# A nanobody against a bacterial N-acetyltransferase

The starting design was a nanobody that sat on a patch of strands and neighboring loops of its target, an N-acetyltransferase from the Bacteroidota/Chlorobiota group. All the structures and binding effects here were computed, and none was measured.

Target sequence: MIEQKKIELDFVVDALTNSIRNTISGDSFRTEVLRLTKNDLKQITKKNGWNFNWKTELENNIKEVYKLTIVGNPNIVQGLVSLTKNSDHVYMDLLENAPFNLGRNKLYEGVAGNLVAYACKISFQKGFEGYVSFTAKTQLIEHYQKSLNAINIGGQLMIINTLSANTLIDKYFKNE

Starting nanobody: EVQLVESGGGLVQAGGSLRLSCVASGIDFSSSILAWYRQPPGNERDWVATIFRRSTFYADSVKGRFTVSRDNAKNTLYLQMNSLEPEDTATYYCWDYKSKIWGQGTLVTVSS

This is the structural model for those sequences.
């Protein structure tokens, strides 16, 4: 029996906005979430600053990989999320901001929150009532409790329930 | 008016098995996120297992030995404990994440 390795998530939720905001100009931009394509992988490399192997995620038949983009710029990947749909909830396998959206000099904020909200949207669309689960690094459990209203359900397991999922969707997809 | 009542604890030799039960009242059992925790003597409560709908989750220390399940018709949460070790000695509690209510606990003692 092959045990699936869980990735302990360590993304940071930096803003709860209905878009992503350019930290230099202050302007906010509408986003859309699209399926990642094989061609997109050309920019998603360790050389370009990405820390995780998104080719492996994309080639996994049970996972759905989505990219966050600014409307009108679908070829520039702002961040990525990998989802597995279980029988009764969505599992968030991996989430990574683009390298230019990390750290003190990040270009855009709000990226991770948009992707989590999208996972919640997928959960509603599949009839799972907005439930999303993920495995968190221990140091970030409290952060996710505060930023996402996620519940720690034992060990490093986090769940976003229906109420919290609705709140996230309202913040990120209100204009849809 | 929410109550959780654990039972099935006792003394068992290492390598043995026990099944714990937690009978719930005053909650919407089938929609609840339910868990087993345990408190070894002189220690803090440790998470053991969680069940949500059909999904089960286990602490590394009990994977492969313990199975959490539930019977919605009886409003009962179960913990099947196999291959028990002395380190499994603890008071076992059930927990409901929605109502945030603990049971009173049932003692399990595993002798060497």
């Amino acid at each position: 029996m092959i045990e699936q390795k869980k990735i302990e998530l360590d993304f940071v939720v930096d803003a709860l906005t209905n878009s992503i905001r350019n930290t230099i100009s202050g302007d906010s931009f509408r986003t859309e979430v699209l399926r990642l394509t094989k061609n997109d992988l050309k920019q998603i490399t360790k050389k370009n600053g990405w820390n995780f192997n998104w080719k492996t995620e994309l080639e996994n038949n049970i996972k759905e990989v989505y990219k966050l983009t600014i409307v009108g710029n679908p070829n520039i990947v702002q961040g990525l999320v990998s989802l597995t749909k279980n029988s009764d909830h969505v599992y968030m396998d991996l989430l990574e901001n683009a390298p230019f959206n990390l750290g003190r000099n990040k270009l855009y904020e709000g990226v991770a929150g948009n992707l989590v909200a999208y996972a919640c949207k997928i959960s509603f669309q599949k009839g799972f009532e907005g439930y999303v689960s993920f495995t968190a690094k221990t140091q970030l459990i409290e952060h996710y409790q505060k930023s996402l209203n996620a519940i720690n359900i034992g060990g490093q397991l986090m769940i976003i329930n229906t109420l919290s999922a609705n709140t996230l969707i309202d913040k990120y997809f209100k204009n849809e | 008016e929410v109550q959780l009542v654990e039972s099935g604890g006792g003394l068992v030799q290492a390598g043995g098995s026990l099944r714990l039960s937690c009978v719930a009242s005053g909650i919407d059992f089938s929609s609840s996120i339910l868990a087993w925790y345990r408190q070894p003597p002189g220690n803090e409560r440790d998470w053991v297992a969680t069940i949500f709908r059909r999904s089960t989750f286990y602490a590394d220390s009990v994977k492969g030995r313990f199975t959490v399940s539930r019977d919605n018709a009886k409003n009962t949460l179960y913990l099947q404990m196999n291959s028990l070790e002395p380190e499994d000695t603890a008071t076992y509690y059930c927990w409901d994440y929605k109502s945030k209510i603990w049971g009173q606990g049932t003692l399990v003692t595993v002798s060497s």

Numbering runs sequentially along each chain, with no antibody scheme. CDR2 supplied most of the interface. Its T50 lay against target I153 and hydrogen-bonded to that residue's backbone, F52 rested on target H89, Y131 and I159, and F57 covered target I153 and L157. Binder R53 formed a salt bridge with target E129, while R54 and S55 hydrogen-bonded to target D88.

From CDR3, Y97 touched target I151 and I153 and bonded to the I153 backbone. In the framework, W47 lay over target G154 and G155, and K63 paired with target E3. Each variant was built from, and compared with, the best design so far, which we call the reference.

## T50->E and F57->H

T50->E and F57->H in the binder were predicted to weaken binding greatly. Both original side chains had rested on target I153, and the variant could not be placed with confidence. A charged glutamate beside that hydrophobic residue was a plausible cause, though this pair alone could not separate the substitutions. We kept the starting design.

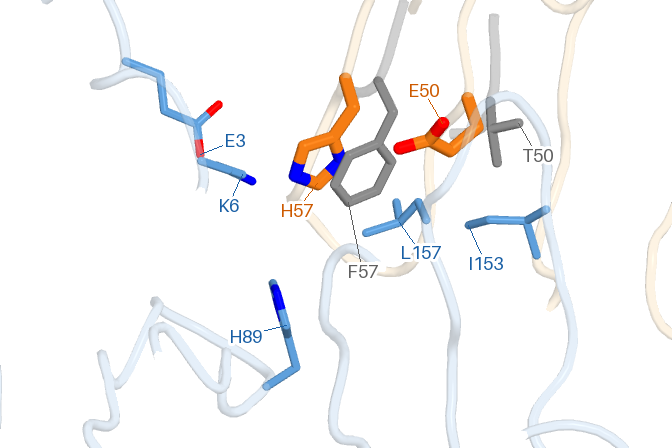
Binder F57->H and T50->E near target H89, I153 and L157, with old side chains in gray, new ones in orange and target residues in blue. Only one of the repeated predictions is pictured each time, with dashes for its possible hydrogen bonds; some don't hold up in repeat predictions, and the text doesn't count them.

## F57->H and Y97->H

The call for F57->H with Y97->H was that predicted binding went up. Binder H57 gave up target I153, stayed on L157 and hydrogen-bonded to the G154 backbone. In CDR3, H97 kept only its packing against target I153. Binder I33 also reached I153, while F52 lost target Y131.

Histidine offers a smaller, more polar ring, which may have suited this mix of hydrophobic side chains and exposed backbone. The pair became the reference, and its tolerance of H57 cast suspicion on E50 in the previous variant.

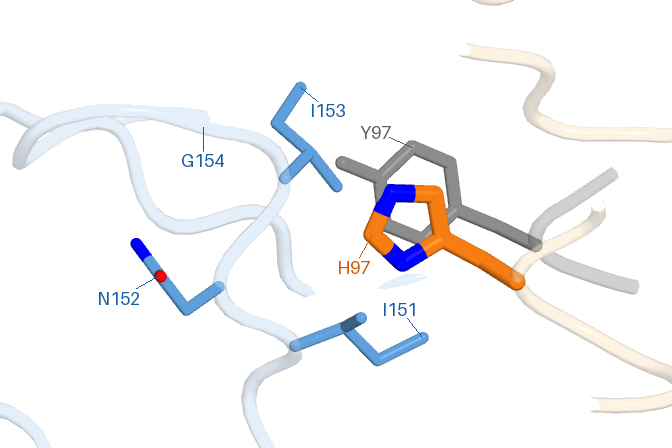
Binder Y97->H beside target I151, N152, I153 and G154.

## T50->E, R53->N and R54->S

In the variant with T50->E, R53->N and R54->S, predicted recognition of the target was far poorer than in the reference, which stayed. No reliable pose emerged. Glutamate again replaced the threonine at target I153, and asparagine could not reproduce the salt bridges that binder R53 now made to target D88 and E129. Either change might have mattered.

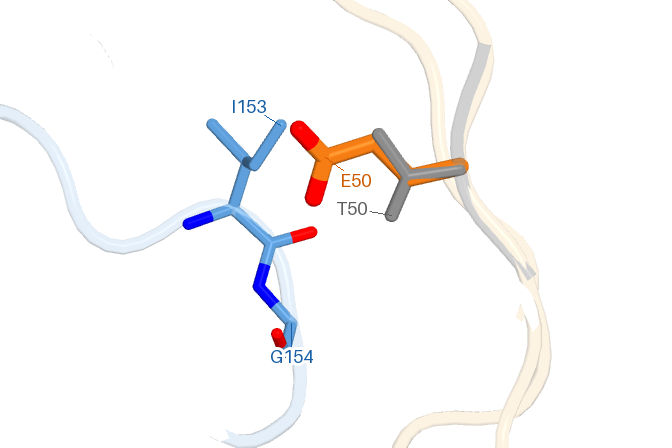
Binder T50->E near target I153 and G154, with the variant laid onto the earlier design's pose.

## S30->G and K98->H

The S30->G, K98->H mutant was expected to bind about as well as the reference. Neither position, in CDR1 and CDR3 respectively, touched the target consistently before or after, which fitted the flat result. The pair was not kept.

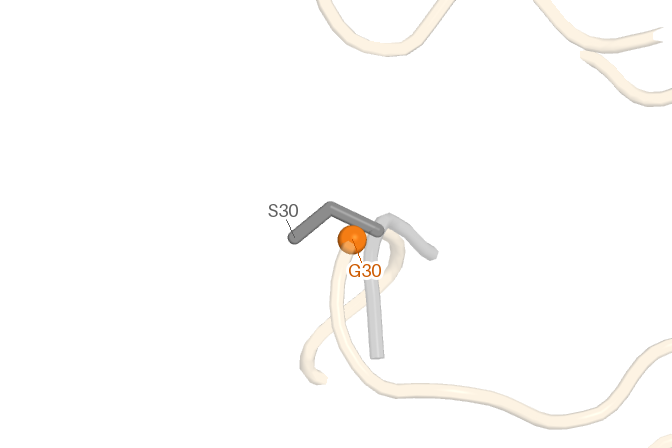
Binder S30->G, with no target residue close enough to be drawn.

## I33->V and L34->P

I33->V and L34->P in CDR1 strengthened predicted binding. The shorter valine stayed on target I153 but let go of I159, and binder F52 regained target Y131. Position 34 made no lasting contact as either residue. Proline restricts the backbone, so the pair may have helped the neighboring side chains settle. Both were carried forward.

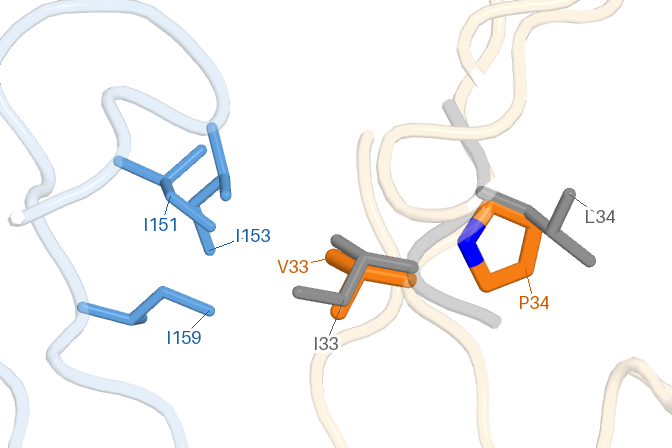
Binder I33->V and L34->P near target I151, I153 and I159.

## R53->G and S55->T

For R53->G with S55->T, the computed call was that binding went sharply down. Binder R53 had lain against target Y131, bonded to the D88 backbone and paired with the charges of D88 and E129. Glycine merely grazed D88, and T55 only brushed target N86 and H89, adding little to serine's faint touch. Losing the arginine was the likelier cause, and the reference stood.

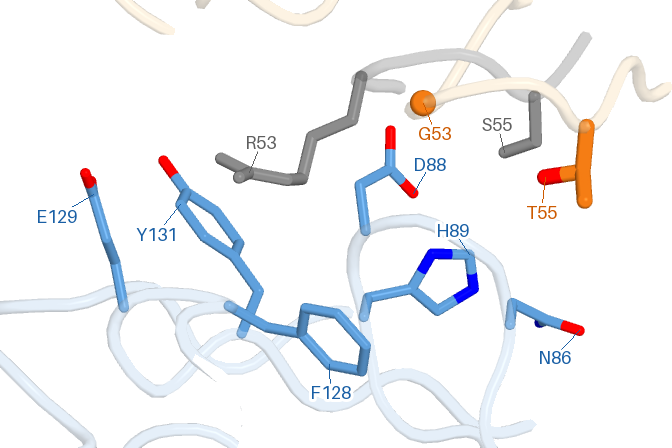
Binder R53->G and S55->T near target D88, H89, E129 and Y131.

## R53->Y and S55->N

With R53->Y and S55->N, modelled recognition was far poorer than in the reference. Tyrosine still packed against target D88 and Y131, but the salt bridges and backbone bond were gone. New hydrogen bonds, from binder N55 to target D88 and from H57 to the target G154 backbone, did not compensate. Bulk alone apparently could not replace a positive charge beside these acidic loops, and the pair was dropped.

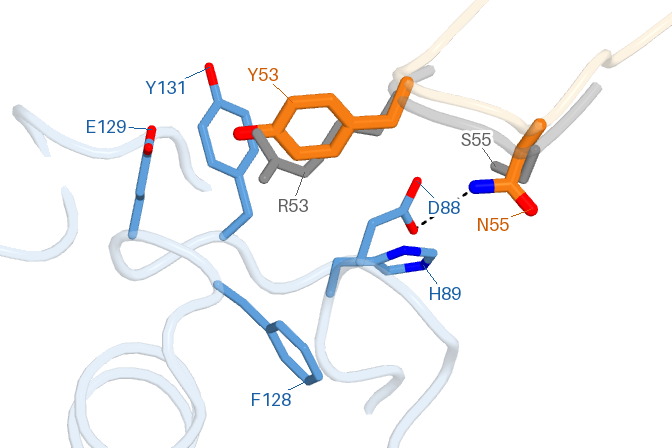
Binder R53->Y and S55->N near target D88, H89, E129 and Y131.

## T50->I and F52->Y

The T50->I, F52->Y mutant was expected to bind far less tightly than the reference, and it had no dependable pose. Isoleucine removed the hydroxyl suited to bonding with the target I153 backbone. Tyrosine added one to a ring that had nestled among target H89, Y131, I153 and I159, where it may have lacked room. Neither was kept.

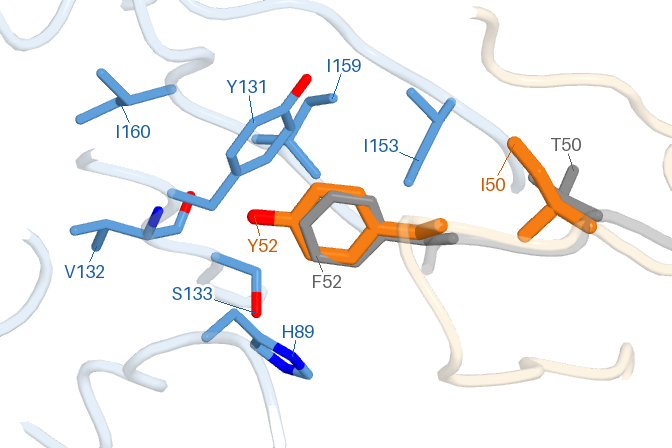
Binder F52->Y and T50->I near target H89, Y131, I153 and I159.

## S31->G, H57->F and H97->F

S31->G, H57->F and H97->F in the binder greatly weakened predicted binding. Position 31 had no regular contact either way. Binder F57 lay on target L157 as histidine had, and F97 kept target I153 while adding N152. The contacts did not explain so large a drop, and the reference kept its histidines.

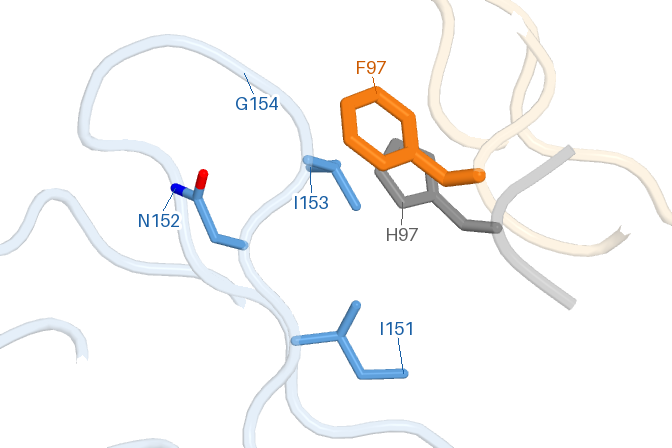
Binder H97->F beside target I151, N152, I153 and G154.

## T50->G and H57->D

The call for T50->G with H57->D was a steep fall in predicted binding. Glycine lost the hydrogen bond to target I153 and scarcely touched it, and binder F52 lost I153 too. Yet D57 stayed on target L157 and bonded to the Q156 and L157 backbone, while binder W47 and S55 gained hydrogen bonds to target I153 and H89. Extra polar contacts apparently could not offset looser packing around I153, or perhaps the added charge. We set the variant aside.

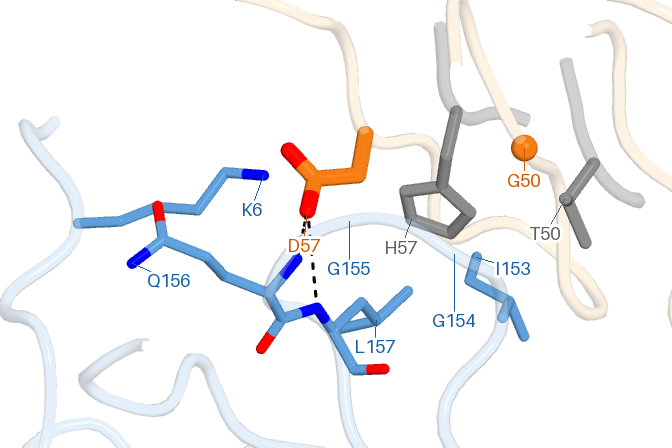
Binder H57->D and T50->G near target I153, G154, Q156 and L157.

## F52->P and R53->G

In the F52->P, R53->G variant, predicted recognition was far poorer than in the reference, and no trustworthy pose was found. The pair removed both the ring that spanned the target's strands and the charge that met target D88 and E129, and it probably reshaped CDR2 as well. The reference was unchanged.

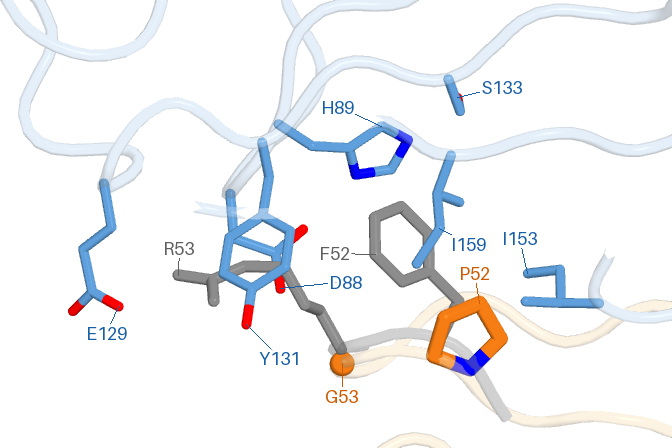
Binder F52->P and R53->G near target D88, E129, Y131 and I159, with the variant laid onto the earlier design's pose.

## V33->A and R54->S

The V33->A, R54->S mutant was expected to bind much as the reference did. Alanine still reached target I153. Serine lost arginine's packing on target D88 but kept the main-chain bond to it and added hydrogen bonds to target S87 and D88. Binder H97 also reached target I151. Position 54 thus seemed not to need arginine, but without a gain the pair was not adopted.

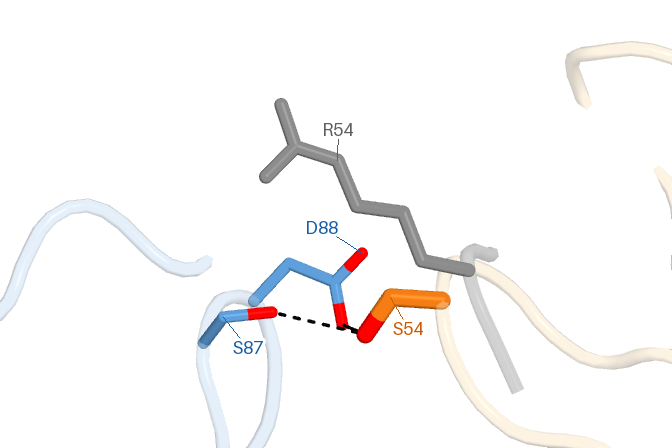
Binder R54->S beside target S87 and D88.

## R54->G, S55->Q and K98->H

R54->G, S55->Q and K98->H in the binder strengthened predicted binding. Glycine kept the main-chain bond to target D88, which needs no side chain. The longer Q55 settled against target H89, which serine had only skimmed, and H98 hydrogen-bonded to target N161, where lysine had made no contact.

Binder W47 also gained a bond to the target I153 backbone and H97 reached target I151, although R53 lost its salt bridge to target D88. K98->H had earlier been part of a neutral pair, so any benefit from it may have depended on context. All three entered the reference.

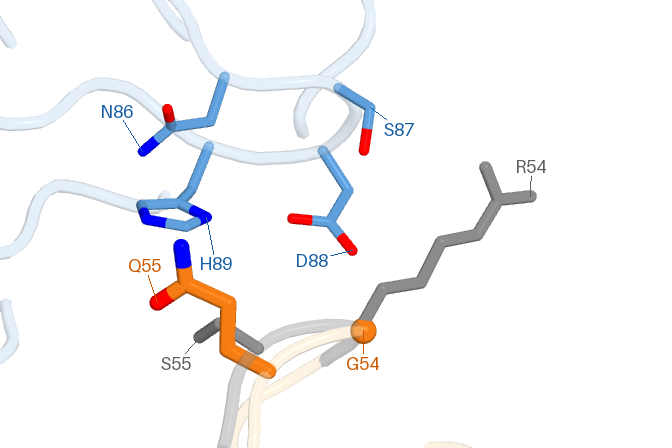
Binder R54->G and S55->Q near target N86, S87, D88 and H89.

## S31->T, T50->V and H98->P

For S31->T, T50->V and H98->P, the call was that predicted binding went down. Position 31 grazed target Y131 both before and after. Valine has threonine's shape without its hydroxyl, and it stayed against target I153 but lost the backbone bond. Proline lost the bond to target N161. Binder W47's bond to I153 and H97's contact with target I151 went too. The missing hydrogen bonds plausibly explained the decline, and the reference held.

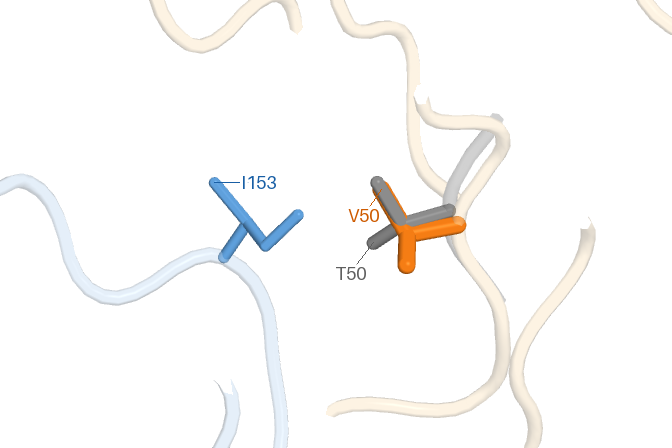
Binder T50->V beside target I153.

## F52->L and H97->F

With F52->L and H97->F, computed recognition was poorer than in the reference. Leucine kept most of the ring's partners but lost target S133. Binder F97 touched target I151 and I153 as histidine had, and H98 gained a bond to target Y131. Leucine may have filled the site less well, but F97 had now appeared in two weaker variants and could have shared the blame. Neither was retained.

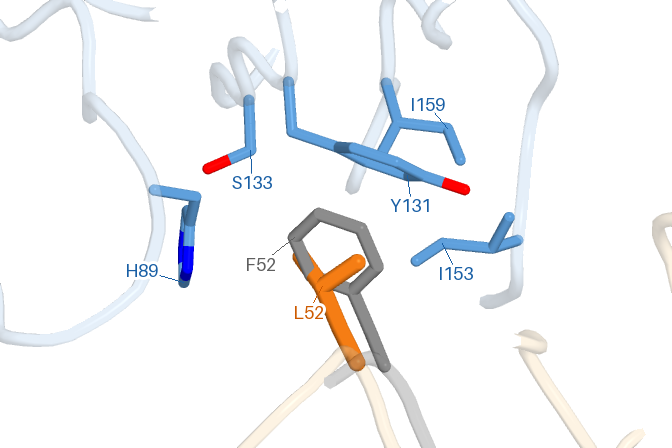
Binder F52->L near target H89, Y131, S133, I153 and I159.

## S31->E, F52->K and H57->N

The S31->E, F52->K, H57->N mutant was expected to bind far more weakly than the reference, and its position on the target was uncertain. Lysine brought a charge to the largely hydrophobic site around target Y131, I153 and I159, a likely penalty. Glutamate added another where serine had grazed Y131, and asparagine removed the ring from target L157. The variant was discarded.

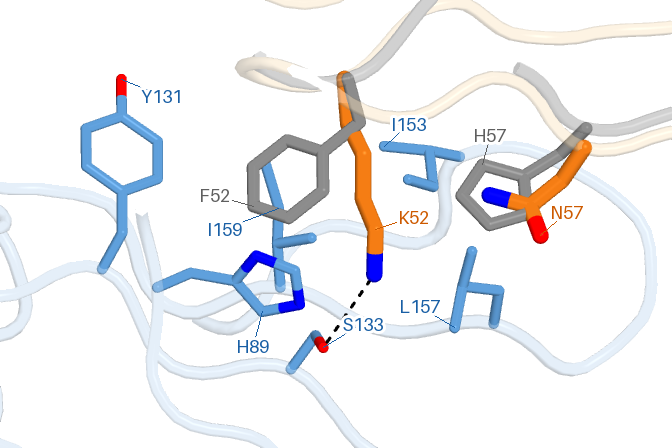
Binder F52->K and H57->N near target H89, Y131, I153, L157 and I159.

## The resulting design

The best design carried I33->V, L34->P, R54->G, S55->Q, F57->H, Y97->H and K98->H. It was predicted to bind far better than the starting nanobody, with a confidently modelled interface.

Final nanobody: EVQLVESGGGLVQAGGSLRLSCVASGIDFSSSVPAWYRQPPGNERDWVATIFRGQTHYADSVKGRFTVSRDNAKNTLYLQMNSLEPEDTATYYCWDHHSKIWGQGTLVTVSS

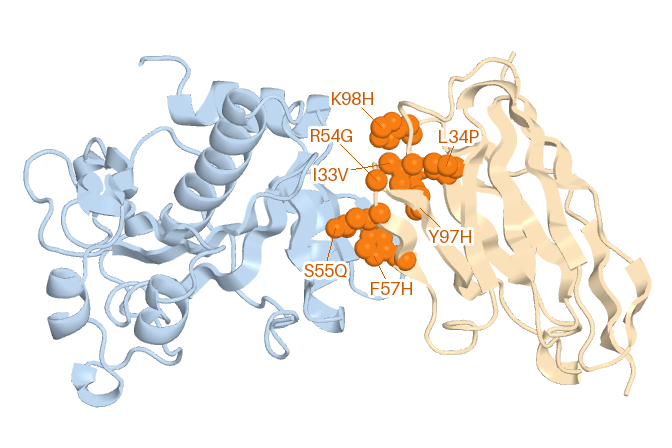
The whole final complex, with the target in pale blue, the binder in pale orange and side chains that differ from the start as orange spheres.

## What this target wanted

The predictions favored a binder gathered around target I153, covering its side chain and bonding to its backbone. Threonine at binder position 50 did both, supported by V33, W47 and H97. Phenylalanine was favored at 52, across target H89, Y131, S133, I153 and I159, and arginine at 53, reaching target D88 and E129. Every variant that replaced T50, F52 or R53 fared worse, although always alongside other substitutions.

Around that core, the predictions favored histidines at binder 57 and 97, against target L157 and the I151 and I153 pair, and proline at 34 alongside V33. Position 54 could be small, since its main chain held target D88. Glutamine at 55 and histidine at 98 reached target H89 and N161. These preferences all came from combinations.

The predictions argued against a charge at binder 50 or 52, losing the hydroxyl at 50 or the positive charge at 53, and phenylalanine at 97. They also warned against trading packing around target I153 for extra hydrogen bonds.